# Single-residue edits to a nanobody against a RelE/ParE family toxin

Target, a type II toxin-antitoxin system RelE/ParE family toxin from Pseudomonadota: MTTAKVIFGPEVDAAMVRLIDFVSVDEIPDVVHFLEQVQTRLVKALATFPQSGAPFQGDVRMFAVSGYTFLYEYHAPTNEVHILSMIAPGQDWR

Starting binder, a 118-residue nanobody (VHH): QVQLQESGGGLVQAGGSLRLSCAASGYTFSIMIMGWYRQAPGKEREFVAAIFDSGSTNYADSVKGRFTISRDNAKNTVYLQMNSLKPEDTAVYYCAAVLDDDSDEDYWGQGTQVTVSS

This is the structural model for those sequences.
């Protein structure tokens, strides 16, 4: 059984940094741990079900985990999922 | 540990309907996603449909509007209602699941044959 390789792009890292900037110092460790769990769930889901995300625009799909929305593409020839961006709950989609 | 058992396959005439079931047992964590793949002879296994623990669903383009995936959490069972069946839907249908746990494992059933005659 061949699972897809999930690859995170640099905009996801940037989005996480922006989120942490608005968190109080005392809460940062808990928020980081929570975001790592969200990433783990995303990877598990898309490794087995890379086509399960809803169509968004063009070849881009969206997948929601714990209130966060991830935009991604699935590249079938290489069996790779490329995570393009992360959108926090209530964040502007633009 | 997790076991998936498909049922409901069989022979049906084109234009007919079938309902597949996939029962999950032997797990201690919630199931994040369950779904269906199919494989026709000599072809690659292809995605059919998935349903999330939230109830959200997605379908392959080839089955949209004809197939409906649903979930009965009380029975830990996922269903695939297949309407307006075509000979091209002939395949072995496999249930698959991913748990909301710390493992990297996915789980697969043994498959159930669906044959659609002209």
């Amino acid at each position: 059984m061949t699972t897809a390789k999930v690859i995170f792009g640099p905009e996801v890292d940037a989005a996480m940094v922006r989120l942490i900037d608005f968190v109080s110092v005392d809460e940062i460790p808990d928020v980081v741990h929570f975001l790592e769990q969200v990433q783990t769930r995303l990877v598990k889901a898309l490794a087995t079900f890379p086509q399960s995300g809803a169509p968004f625009q063009g070849d881009v799909r969206m997948f929601a985990v714990s209130g966060y929305t991830f935009l991604y593409e699935y590249h079938a020839p290489t069996n790779e999922v490329h995570i393009l961006s992360m959108i926090a709950p209530g964040q502007d989609w633009r | 540990q997790v076991q998936l058992q498909e049922s409901g396959g069989g022979l049906v005439q084109a234009g007919g309907s079938l309902r597949l079931s996939c029962a999950a047992s032997g797990y201690t964590f919630s199931i994040m996603i369950m779904g269906w793949y199919r494989q026709a002879p000599g072809k690659e296994r292809e995605f059919v449909a998935a349903i999330f623990d939230s109830g959200s669903t997605n379908y392959a383009d080839s089955v949209k509007g004809r197939f409906t995936i649903s979930r009965d959490n009380a029975k830990n069972t996922v269903y695939l209602q297949m309407n307006s069946l075509k000979p091209e839907d002939t395949a072995v249908y496999y249930c698959a699941a991913v748990l909301d746990d710390d493992s990297d494992e996915d789980y697969w059933g043994q498959g159930t044959q669906v044959t659609v005659s002209s």

The site comprised the target's helical residues R41, K44, A45 and T48, strand residues A54, F63 and A64, and loop residues M1, T3 and F49 to G53. The binder met it with all three CDRs and part of its framework. Residues are numbered sequentially along each chain, not by an antibody scheme.

Every structure and every statement about binding here came from computation rather than measurement. Each trial made one edit to the template, meaning the best design up to that point, and was compared with it.

## Trial 1: D100F

The predicted verdict on D100F, in CDR3, was greatly reduced binding. The binder's D100 had formed a salt bridge with the target's R41, which an uncharged phenylalanine cannot do. The variant could not be placed reliably on the target, so loss of the charge pair was a plausible cause only.

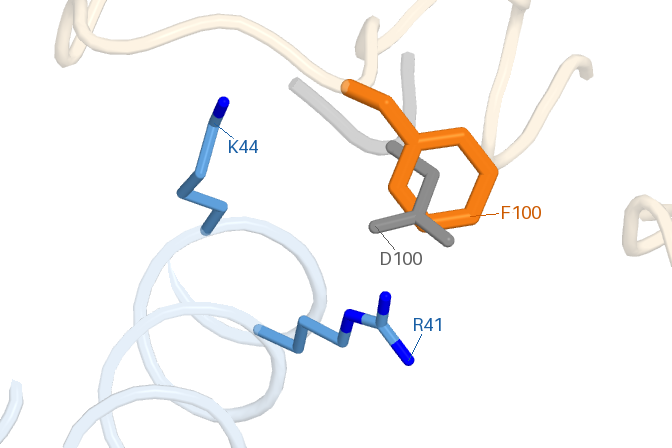
Binder edit D100F near target R41 and K44, with the old side chain in gray, the new one in orange and target residues in blue. Here and below, any dashes link polar atoms that lie close in one sampled model; the text follows the consensus of the predictions, so the two can differ.

## Trial 2: D100Y

With D100Y, the predicted affinity for the target fell. The tyrosine lay against the target's R41, but the salt bridge was gone. An aromatic ring can pair favorably with arginine, yet here it appeared a poor substitute for a carboxylate. The starting design remained the template.

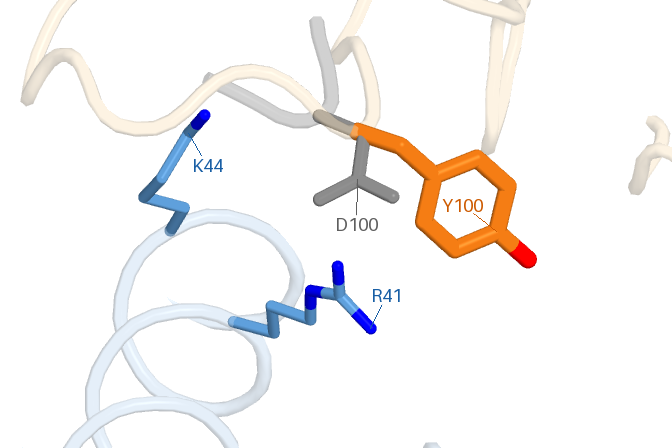
Binder edit D100Y, shown with target R41 and K44.

## Trial 3: G35S

G35S, in CDR1, rendered the binder far less potent at binding the target in the prediction. The binder's G35 had only grazed the target's F49, and the serine variant gave no dependable model of the complex. Glycine has no side chain, so it may have been leaving room that the phenyl ring needed.

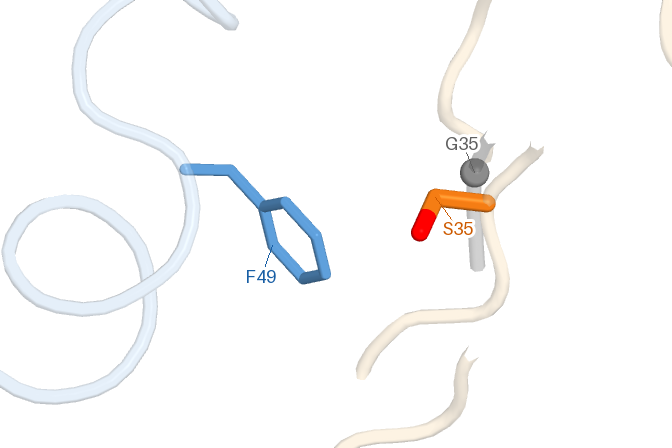
Binder edit G35S, shown with target F49.

## Trial 4: M32I

The M32I variant, edited in CDR1, had a higher predicted affinity than the template. Methionine and isoleucine both rested against the target's R41, so the contacts alone did not explain the gain. The branched, less flexible isoleucine may have fitted better along the aliphatic part of the arginine. M32I was carried forward.

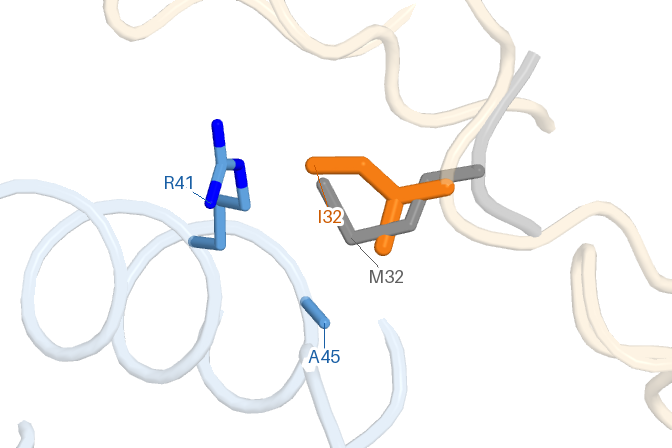
Binder edit M32I, shown with target R41 and A45.

## Trial 5: D100F

D100F, now made on the template carrying M32I, was predicted to be strongly detrimental to binding. The binder's D100 had both touched the target's R41 and formed a salt bridge with it. The phenylalanine instead lay against target Q37, T40 and R41, while the binder's D53 took up a salt bridge with R41. Neither the wider contact nor the substitute charge pair compensated, which suggested that the acid mattered at position 100 specifically.

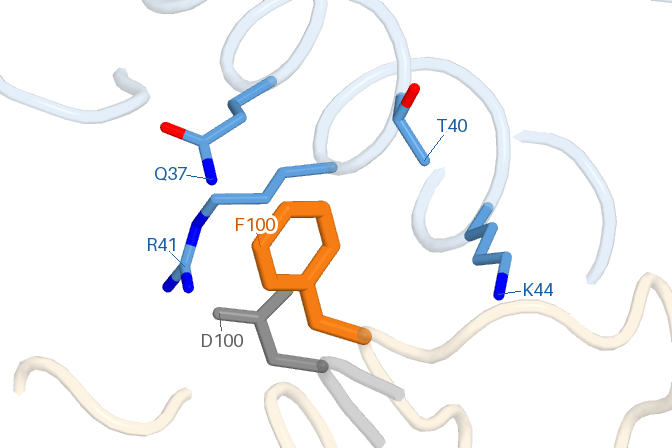
Binder edit D100F, shown with target Q37, T40, R41 and K44.

## Trial 6: I33K

Against the template, predicted binding of the CDR1 variant I33K was much weaker. The binder's I33 had sat against the target's A45 and F49, both nonpolar. No trustworthy arrangement emerged for the lysine variant, probably because its charge would have been buried there without a partner.

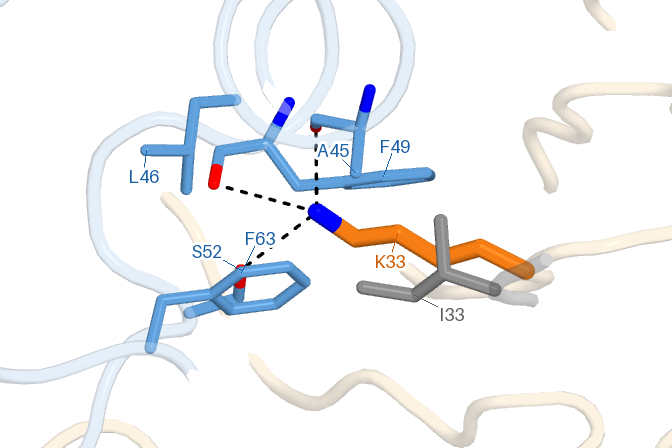
Binder edit I33K, shown with target A45, L46, F49, S52 and F63.

## Trial 7: I32K

For I32K, the computed verdict was sharply reduced binding. The binder's I32 had leaned on the target's R41, and with lysine the position of the binder became uncertain. Repulsion between the two positive side chains was a reasonable inference.

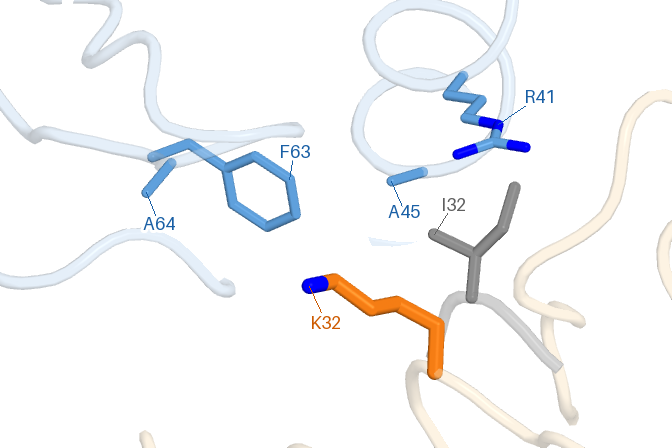
Binder edit I32K, shown with target R41, A45, F63 and A64.

## Trial 8: F52L

With F52L, in CDR2, the modelled affinity rose. The binder's F52 had contacted the target's S52 and F63, whereas the leucine contacted F63 alone. An aromatic ring was evidently not required, and the smaller hydrophobic side chain may have settled against F63 with less crowding. F52L joined M32I in the template.

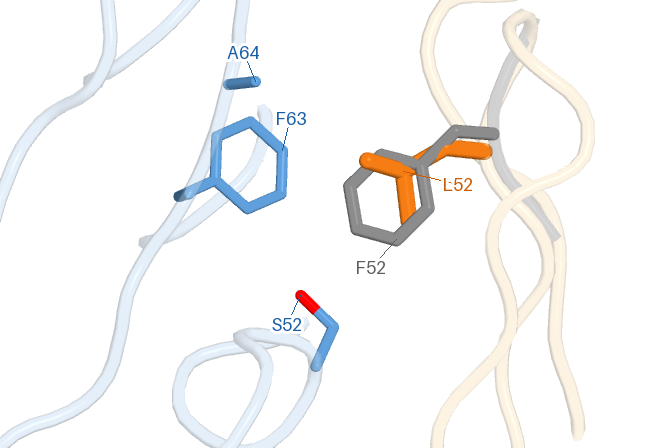
Binder edit F52L, shown with target S52, F63 and A64.

## Trial 9: G35W

G35W was predicted to make the binder far less potent at binding the target. It put the largest side chain where the binder's glycine had lightly brushed the target's F49, and the complex could not be modelled with confidence. Since a hydrophobic residue fared badly, as polar serine had, lack of space seemed a likelier cause than polarity.

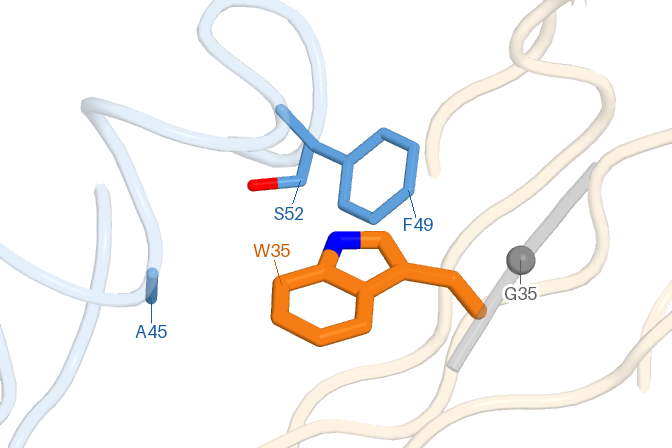
Binder edit G35W, shown with target A45, F49 and S52.

## Trial 10: D106H

The CDR3 variant D106H had a lower computed affinity than the template. The binder's D106 had lain against the target's T48 and hydrogen-bonded to it. Histidine kept the contact and also reached target T3, but made no such bond. The lost bond, the lost charge or the bulkier ring could each have been responsible, and this trial did not separate them.

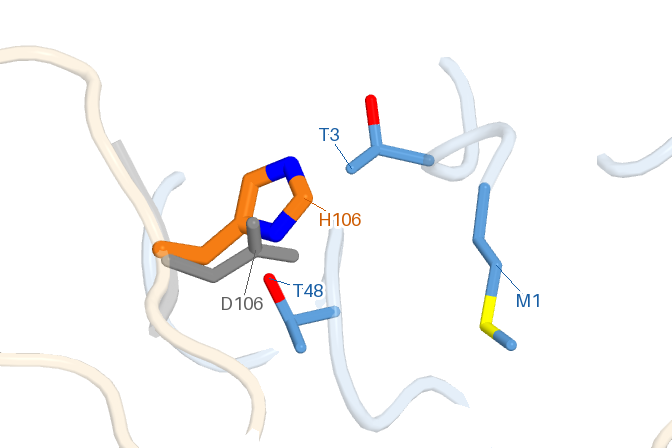
Binder edit D106H, shown with target M1, T3 and T48.

## Trial 11: M34E

M34E, in CDR1, was expected to be beneficial for binding relative to the template. Both methionine and glutamate made only marginal contact with the target's F49, so the contacts offered no explanation. This position usually points into the core of a nanobody, where a charge can cost stability, so the result is not a general recommendation. M34E was carried forward with M32I and F52L.

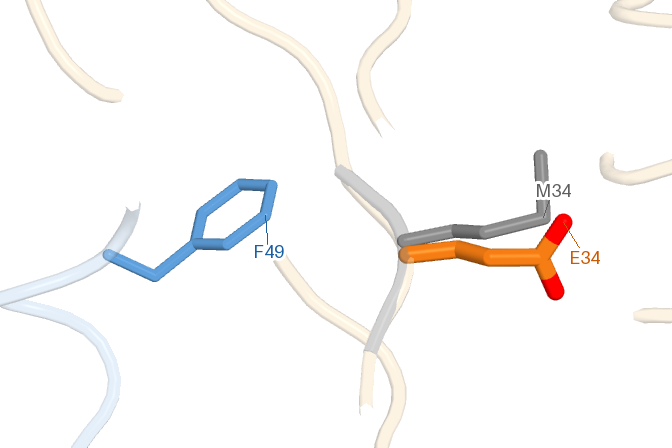
Binder edit M34E, shown with target F49.

## Trial 12: G35A

Compared with the template, G35A gave much weaker predicted binding. The added methyl group pressed on the target's F49, which glycine had hardly reached, and the surrounding interface shifted. The binder's Y37 and D106 lost their hydrogen bonds to target T48, and the binder's F47 lost contact with F49. New interactions, binder I32 with target K44 and a salt bridge from binder D53 to target R41, did not offset this. Even a methyl group appeared to unseat F49, consistent with the serine and tryptophan results.

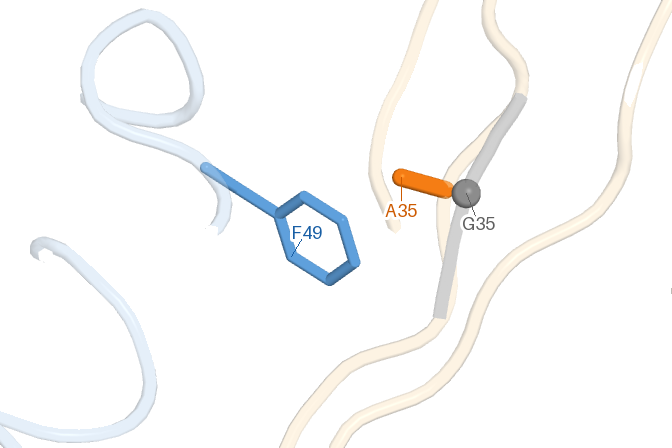
Binder edit G35A, shown with target F49.

## Trial 13: D106G

The predicted verdict on D106G was essentially unchanged binding, and the template was kept. Glycine gave up the hydrogen bond to the target's T48 and retained only a glancing contact. The bond and the charge therefore seemed dispensable, and the earlier penalty for histidine more likely came from accommodating its ring.

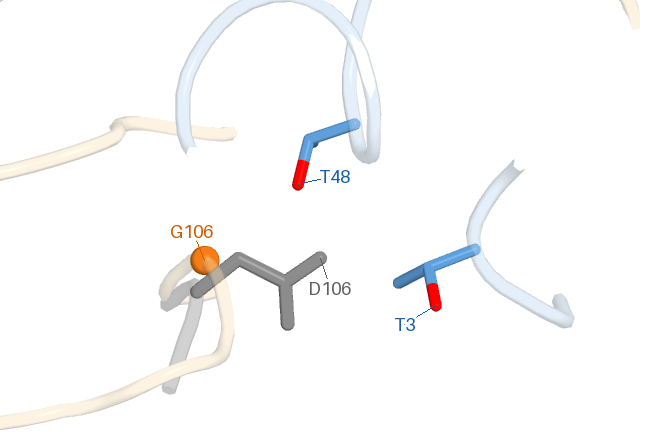
Binder edit D106G, shown with target T3 and T48.

## Trial 14: S54D

With S54D, in CDR2, the modelled affinity stayed about where it was. Neither serine nor aspartate made a lasting contact with the target. A negative charge with no partner in reach apparently added little, despite the basic residues in the site. The edit was not retained.

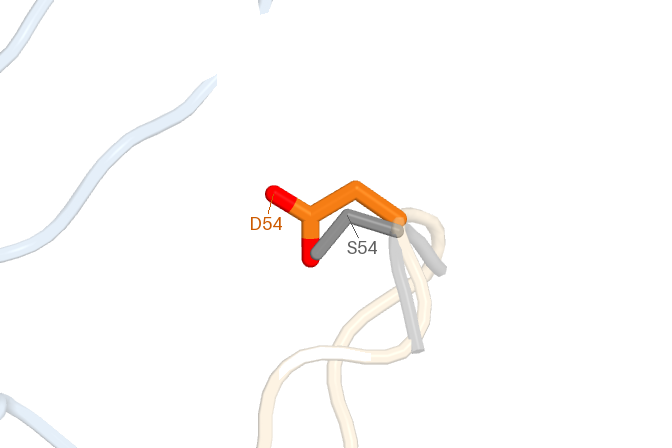
Binder edit S54D, with no target residue close enough to be drawn.

## Trial 15: A96S

A96S, in CDR3, left the binder neither clearly more nor less potent at binding the target in the prediction. Serine lay against the target's F49 just as alanine had. This side of the ring seemed to tolerate a small side chain even with a hydroxyl group. The template kept A96.

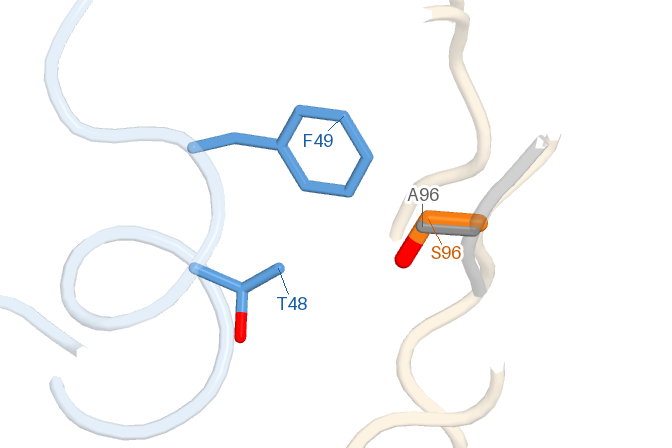
Binder edit A96S, shown with target T48 and F49.

## Trial 16: V98H

The CDR3 variant V98H had a far lower predicted affinity than the template. The binder's V98 had nestled among the target's K44, T48 and F49, and the histidine variant yielded no reliable binding geometry. A larger, more polar ring probably could not occupy the space that suited the compact valine.

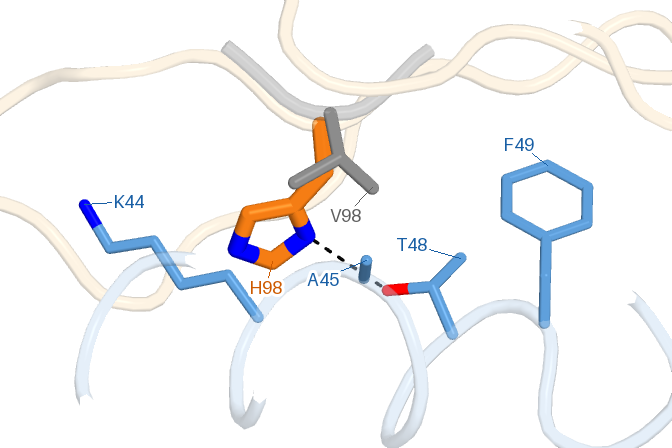
Binder edit V98H, shown with target K44, A45, T48 and F49.

## Trial 17: I32T

I32T was computed to be strongly detrimental to binding. The binder's I32 had rested on the target's R41, whereas threonine kept no persistent contact with the target. Threonine is branched like isoleucine but shorter and polar, so branching alone was insufficient. Together with the methionine and lysine results, this suggested a need for an uncharged, nonpolar side chain long enough to reach R41.

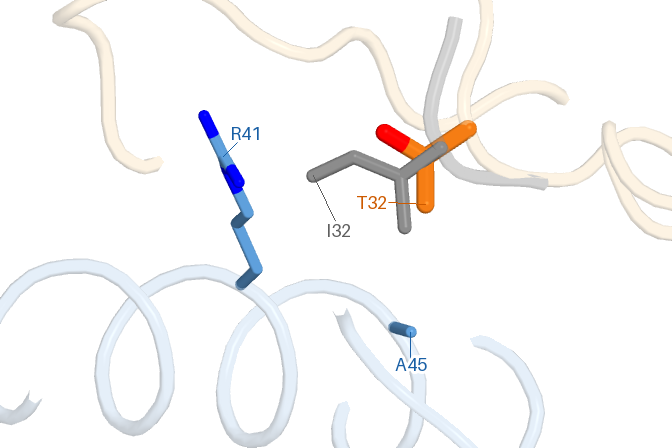
Binder edit I32T, shown with target R41 and A45.

## Final design

The best design overall carried M32I, M34E and F52L. Its predicted binding was far better than that of the starting design, and its interface was modelled with confidence.

Final sequence: QVQLQESGGGLVQAGGSLRLSCAASGYTFSIIIEGWYRQAPGKEREFVAAILDSGSTNYADSVKGRFTISRDNAKNTVYLQMNSLKPEDTAVYYCAAVLDDDSDEDYWGQGTQVTVSS

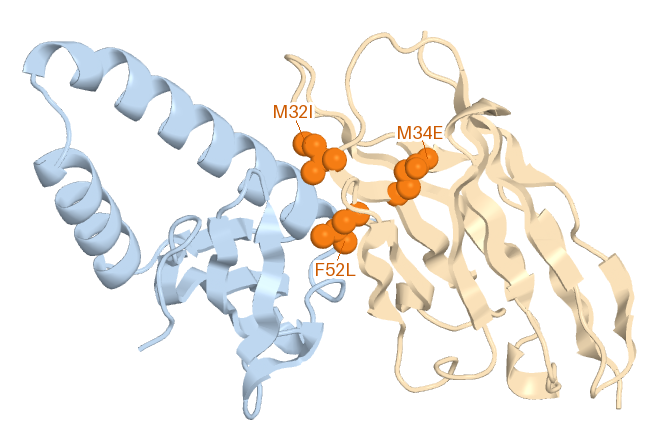
The final complex, with the target in pale blue, the binder in pale orange and the side chains that differ from the start as orange spheres.

## What the predictions favor at this site

The predictions favored a close, largely nonpolar enclosure for the target's F49, formed by the binder's I33, Y37, F47, A50, A96 and V98. Binder position 35 needed to remain glycine, as every side chain tried there carried a large penalty. Isoleucine at 33 and valine at 98 were strongly preferred to lysine and histidine, respectively, while position 96 accepted alanine or serine. Against the target's F63, leucine at binder position 52 was preferred to phenylalanine.

At the target's R41, the predictions favored aspartate at binder position 100 together with a nonpolar residue at 32, isoleucine above methionine. The final model also had the binder's L99, D101 and S103 making backbone hydrogen bonds with target K44, D101 forming a salt bridge with K44, and N58 bonding to the backbone of target S52, although these positions were not varied. Binder positions 54 and 106 tolerated aspartate and glycine, respectively, and the preference for glutamate at 34 remained unexplained.

The changes to avoid, on these predictions, were crowding the target's F49, putting lysine at binder position 32 or 33, shortening 32 to threonine, placing histidine at 98 or 106, and trading the acid at 100 for an aromatic ring.